User: The target is a bacterial phosphotyrosine protein phosphatase I domain-containing protein: MKILFLCTGNSCRSILAEATFNALFPETIRAMSAGSHPAGYVHPKTIALLKKKSIPVDGLYSKSWEELREVPDVVITVCDDASGEACPLYLEKALRSHWGVFDPAKVVGDERFVEAEFERAYRILRFRIEALLSFFHSGQMGSPVLLKKELDRIGTLMP

The starting design is an 84-residue minibinder: GITLEEFARQFERRALRAAQVRLERAGESASEAQLRRLLKKIRSRPEVRARFREIVAEGGDPDANRRLLKFVLRELRRALRAEQ

Where do they meet?

Advisor: The site centres on two target loops, His37 to Val42 and Gly59 to Ser64, along with Glu66 to Arg69. The binder approaches mainly with helix 1 and the start of helix 4. Every structure and binding outcome here is computed, not measured.

User: What happens in the first round, with Arg13Ala + Asn65Leu?

Advisor: The pair is predicted to be strongly deleterious. In the starting binder, Arg13 rests on target Gly59 and Tyr61, and Asn65 hydrogen-bonds to the backbone of target Ala39 and Gly40. The variant has no reliable pose. Alanine offers less surface and leucine's side chain cannot hydrogen-bond, so either could be responsible.

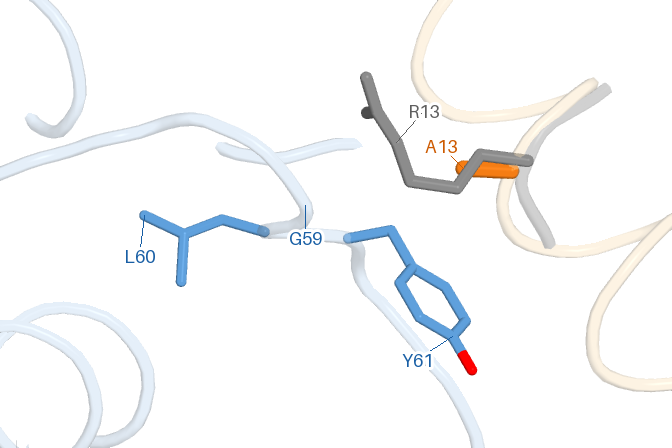
Arg13Ala overlaid on the earlier pose near target Gly59 and Tyr61, with the old side chain gray, the new one orange and target residues blue. The close-ups each come from a single predicted structure, whose polar contacts are dashed; the discussion ignores those that don't recur across predictions.

User: Back on the starting design, what about Arg17Lys + Ala18Asp?

Advisor: This is also predicted to be strongly deleterious. Binder Arg17 lies against target Tyr61, and Ala18 grazes target Glu67. The variant cannot be placed with confidence. Lysine lacks arginine's flat guanidinium group, while aspartate may repel Glu67.

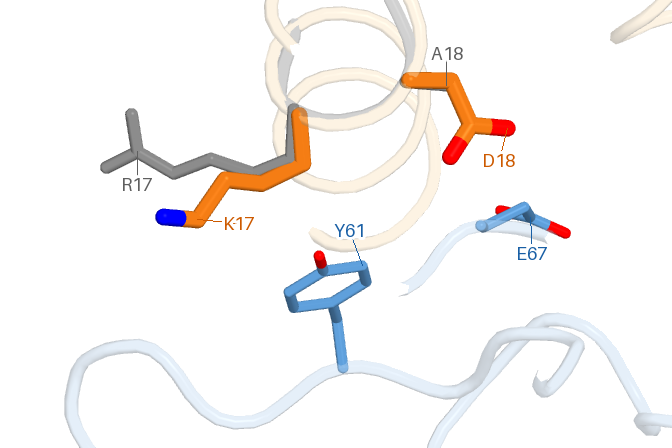
Arg17Lys + Ala18Asp overlaid on the earlier pose, with target Tyr61 and Glu67.

User: And Glu24Asp + Asn65Phe?

Advisor: The prediction is a heavily deleterious change. Binder Glu24 forms a salt bridge with target Arg69, which the shorter aspartate may struggle to reach. Phenylalanine cannot make Asn65's hydrogen bonds. With no dependable pose, both explanations are tentative.

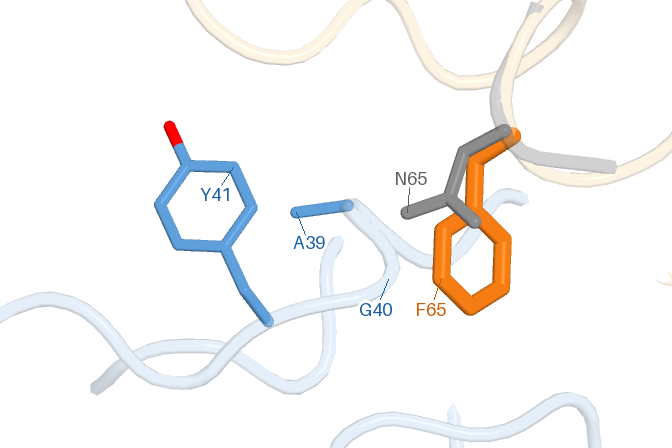
Asn65Phe overlaid on the earlier pose, with target Ala39, Gly40 and Tyr41.

User: What does Asn65Gln do alone?

Advisor: It is predicted to be strongly deleterious, and the docking becomes uncertain. Glutamine keeps the amide but adds a carbon, which suggests that bonding to the target backbone at Ala39 and Gly40 depends on asparagine's length.

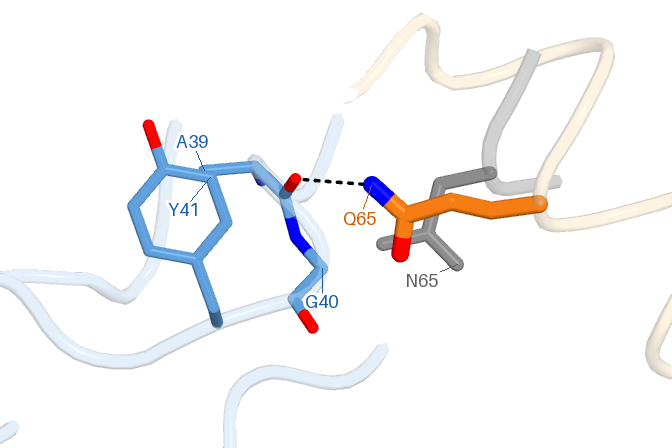
Asn65Gln beside target Ala39, Gly40 and Tyr41.

User: How does Arg14Lys + Asn65Lys fare?

Advisor: A large deleterious effect is predicted. Binder Arg14 both touches target Tyr61 and pairs with target Glu67, and the variant has no credible pose. Lysine keeps the charge at 14 but changes the shape, and at 65 it may be too long.

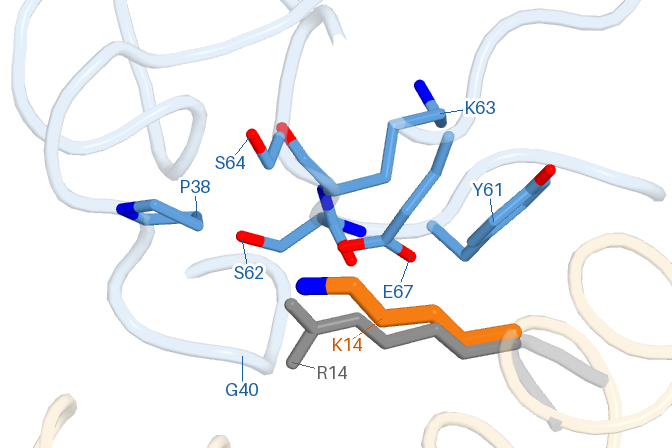
Arg14Lys overlaid on the earlier pose, with target residues including Tyr61 and Glu67.

User: What about Arg13Val + Val21Tyr?

Advisor: Together they are predicted to be strongly deleterious. Binder Val13 still meets target Gly59 and Tyr61, and Tyr21, like the valine before it, meets target Arg69. However, binder Glu24 stops packing against Arg69, and binder Arg25 loses its hydrogen bonds to the backbone of target Glu66 and Leu68. The bulky tyrosine may crowd this end, though its effect is not isolated.

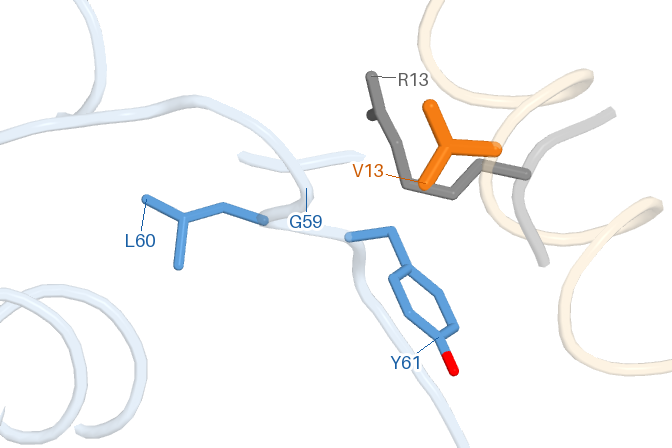
Arg13Val beside target Gly59, Leu60 and Tyr61.

User: And Arg25Gly + Leu69Glu?

Advisor: This round is predicted to be severely deleterious, leaving no trustworthy pose. Glycine removes the side chain that bonds to target Glu66 and Leu68, and can loosen a helix. Binder Leu69 only brushes target Glu67, but a glutamate there could repel it.

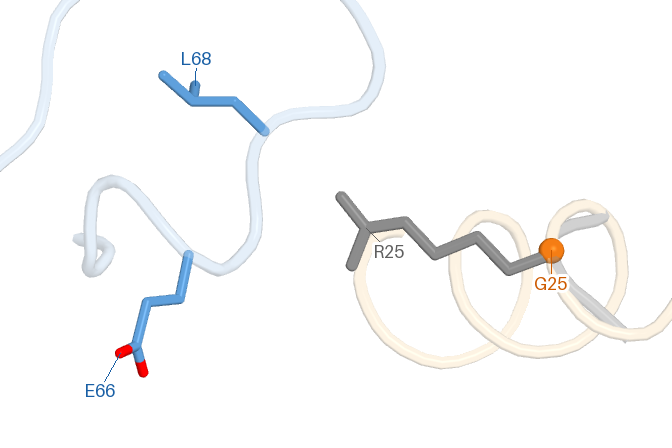
Arg25Gly overlaid on the earlier pose, with target Glu66 and Leu68.

User: What does Pro62Phe do?

Advisor: It is predicted to be neutral. Binder Pro62 sits against target His37 and Ala39, whereas phenylalanine touches His37 and Pro38. Binder Arg25 also loses its bond to target Glu66. The larger ring seems to trade contacts without gain, so the starting design remains the best design so far.

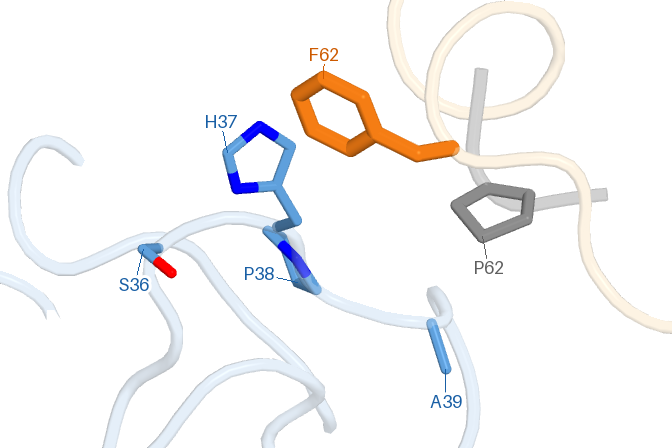
Pro62Phe beside target His37, Pro38 and Ala39.

User: What about Arg14Glu?

Advisor: The substitution is predicted to be strongly deleterious. No convincing pose remains. Arginine's salt bridge with target Glu67 becomes impossible, and two like charges would plausibly repel, with the packing on target Tyr61 also at risk.

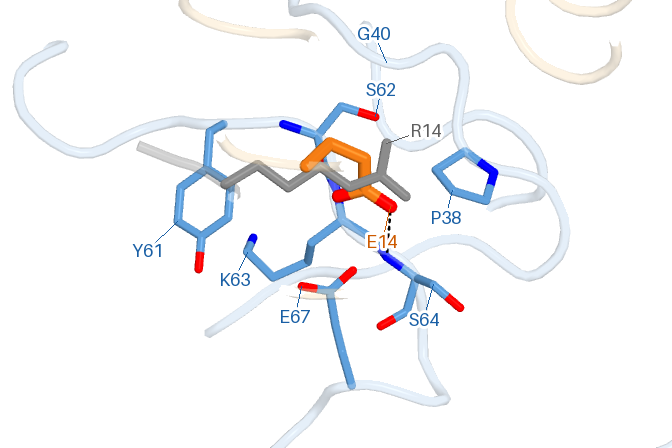
Arg14Glu with target residues including Tyr61, Lys63 and Glu67.

User: How about Gln10Gly + Arg25Leu?

Advisor: The predicted effect is sharply deleterious. Binder Gln10 lies against target Tyr41 and Val42 and hydrogen-bonds to the Val42 backbone. Glycine has no side chain for this, and leucine cannot replace Arg25's hydrogen bonds. The variant's placement is unreliable, and either loss might explain that.

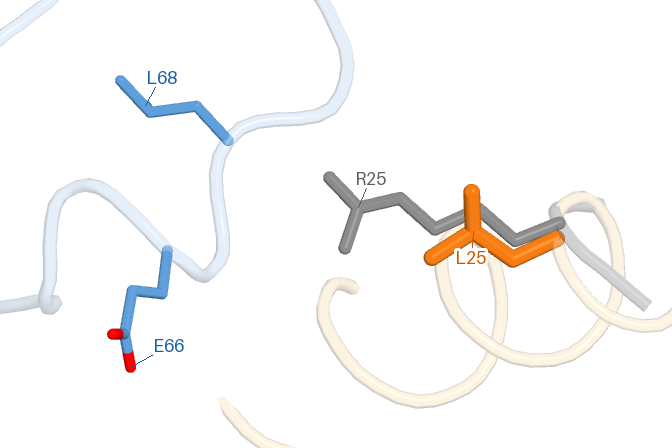
Arg25Leu overlaid on the earlier pose, with target Glu66 and Leu68.

User: And Arg13Lys + Ala18Glu?

Advisor: This combination is predicted to be strongly deleterious, with no well-defined pose. Lysine may fit target Gly59 and Tyr61 less well than arginine. An acid at binder position 18 again lies near target Glu67, making repulsion a recurring suspect, though both acids come with another substitution.

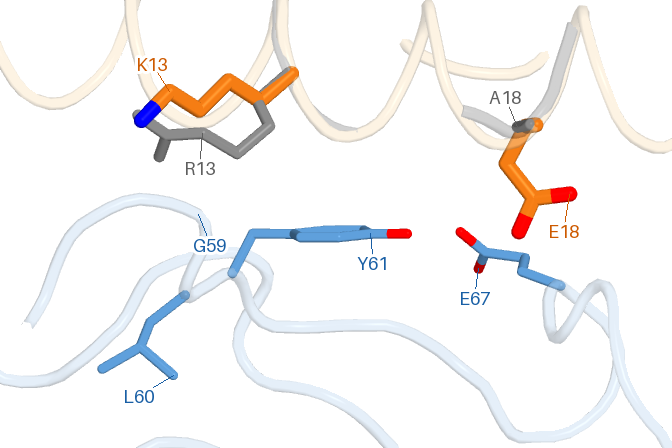
Arg13Lys + Ala18Glu overlaid on the earlier pose, with target Gly59, Tyr61 and Glu67.

User: What happens with Phe7Tyr + Arg66Glu?

Advisor: The pair is predicted to be beneficial and becomes the best design so far. Binder Tyr7 keeps phenylalanine's contact with target Tyr41. Binder Arg66 has no consistent target contact, and its replacement sits near target Glu67, a like charge that hardly explains a gain.

Elsewhere, binder Arg14 gains contact with target Pro38 and Lys63, and Ala18 with target Glu67. Binder Glu24 loses its packing on target Arg69, and Asn65 its bond to target Ala39. The interface may settle differently, but neither substitution can take the credit alone.

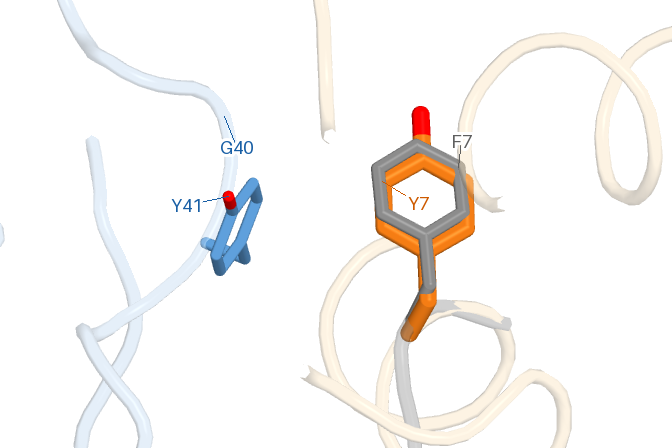
Phe7Tyr beside target Gly40 and Tyr41.

User: On that new design, what does Ile2Val + Asn65Phe do?

Advisor: It is predicted to be strongly deleterious. Before the change, binder Ile2 touches target Tyr41 and Asn65 rests on target Gly40. Afterwards the pose is uncertain. Valine shortens the first contact, and phenylalanine may be too bulky for the second, consistent with the other replacements of Asn65.

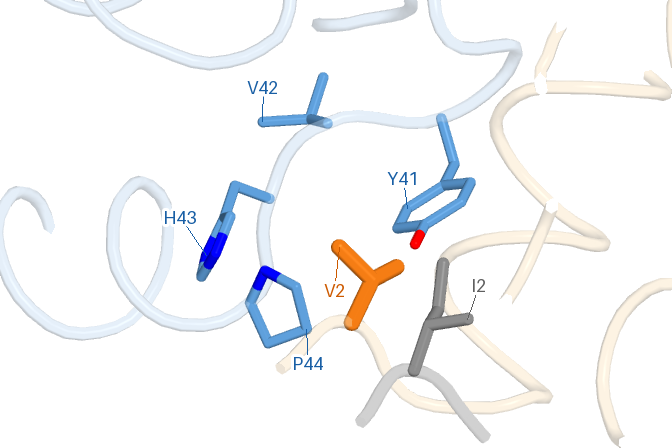
Ile2Val overlaid on the earlier pose, with target Tyr41, Val42 and Pro44.

User: What about Arg13Leu?

Advisor: The prediction is beneficial, and this is now the best design so far. Leucine covers target Gly59 and Tyr61 as arginine does. Binder Pro62 gains contact with target His37, while the recently added contacts of Arg14 and Ala18 disappear.

Position 13 apparently needs packing more than charge. Leucine also favors helices and may fill the space better than alanine, valine or lysine, though those all appear alongside other substitutions.

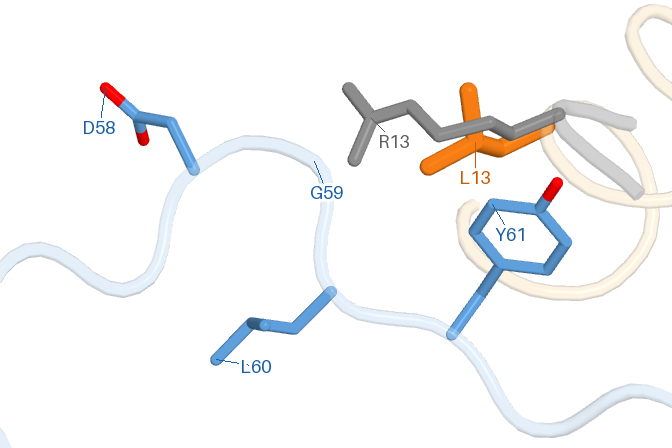
Arg13Leu beside target Gly59, Leu60 and Tyr61.

User: With that carried forward, how does Ala8Glu + Ala19Gly fare?

Advisor: These substitutions are predicted to be beneficial, and both are kept. Neither binder position touches the target consistently, before or after, although binder Ala18 regains contact with target Glu67. A subtle adjustment of helix 1 is possible, but the contacts do not explain the gain.

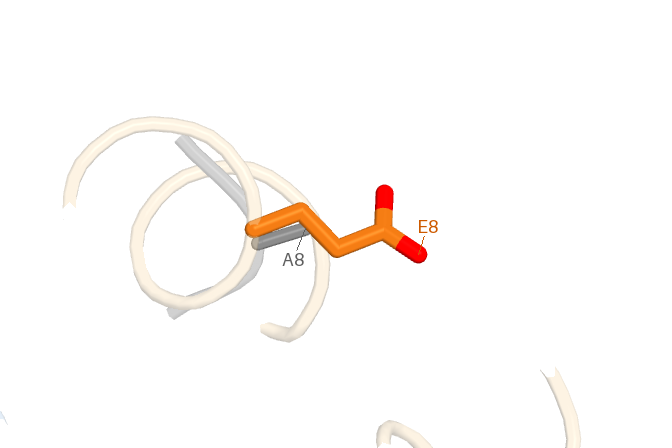
Ala8Glu, with no target residue close enough to be drawn.

User: Which design is best overall?

Advisor: It is the one carrying Phe7Tyr + Ala8Glu + Arg13Leu + Ala19Gly + Arg66Glu: GITLEEYERQFELRALRAGQVRLERAGESASEAQLRRLLKKIRSRPEVRARFREIVAEGGDPDANERLLKFVLRELRRALRAEQ

It is predicted to be a large improvement on the start, with a confidently modelled interface. In it, binder Asp63 hydrogen-bonds to target His37, and binder Glu66 touches target Pro38 while staying near target Glu67.

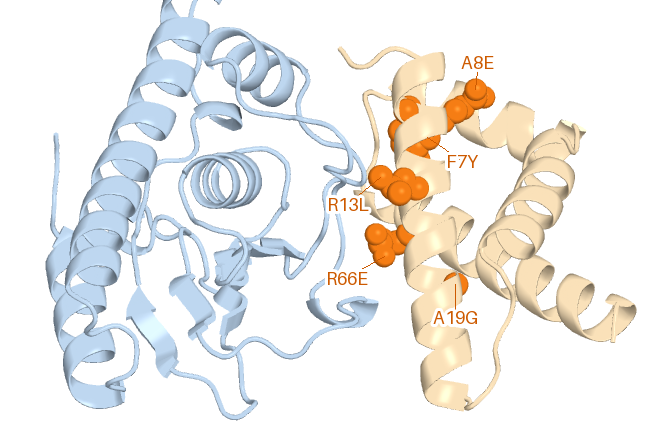
The final complex, with the target pale blue, the binder pale orange and side chains that differ from the start as orange spheres.

User: So what does this target want from a binder?

Advisor: The predictions favor covering its two tyrosines. Target Tyr41 takes binder Ile2, an aromatic ring at 7 and Gln10, which also bonds to the target's Val42 backbone. Target Tyr61 takes Leu13, Arg14 and Arg17.

They also favor keeping the polar contacts: binder Arg14 with target Glu67, binder Glu24 with target Arg69, and binder Arg25 with the backbone of target Glu66 and Leu68. Binder position 62 accepts proline or phenylalanine, while 65 prefers asparagine to every replacement tried.

The clearest things to avoid are reversing the charge at binder position 14 and lengthening the side chain at 65. Acids at 18, bulk at 21, and trimming Gln10, Glu24 or Arg25 also look unfavorable, though that evidence comes only from paired substitutions.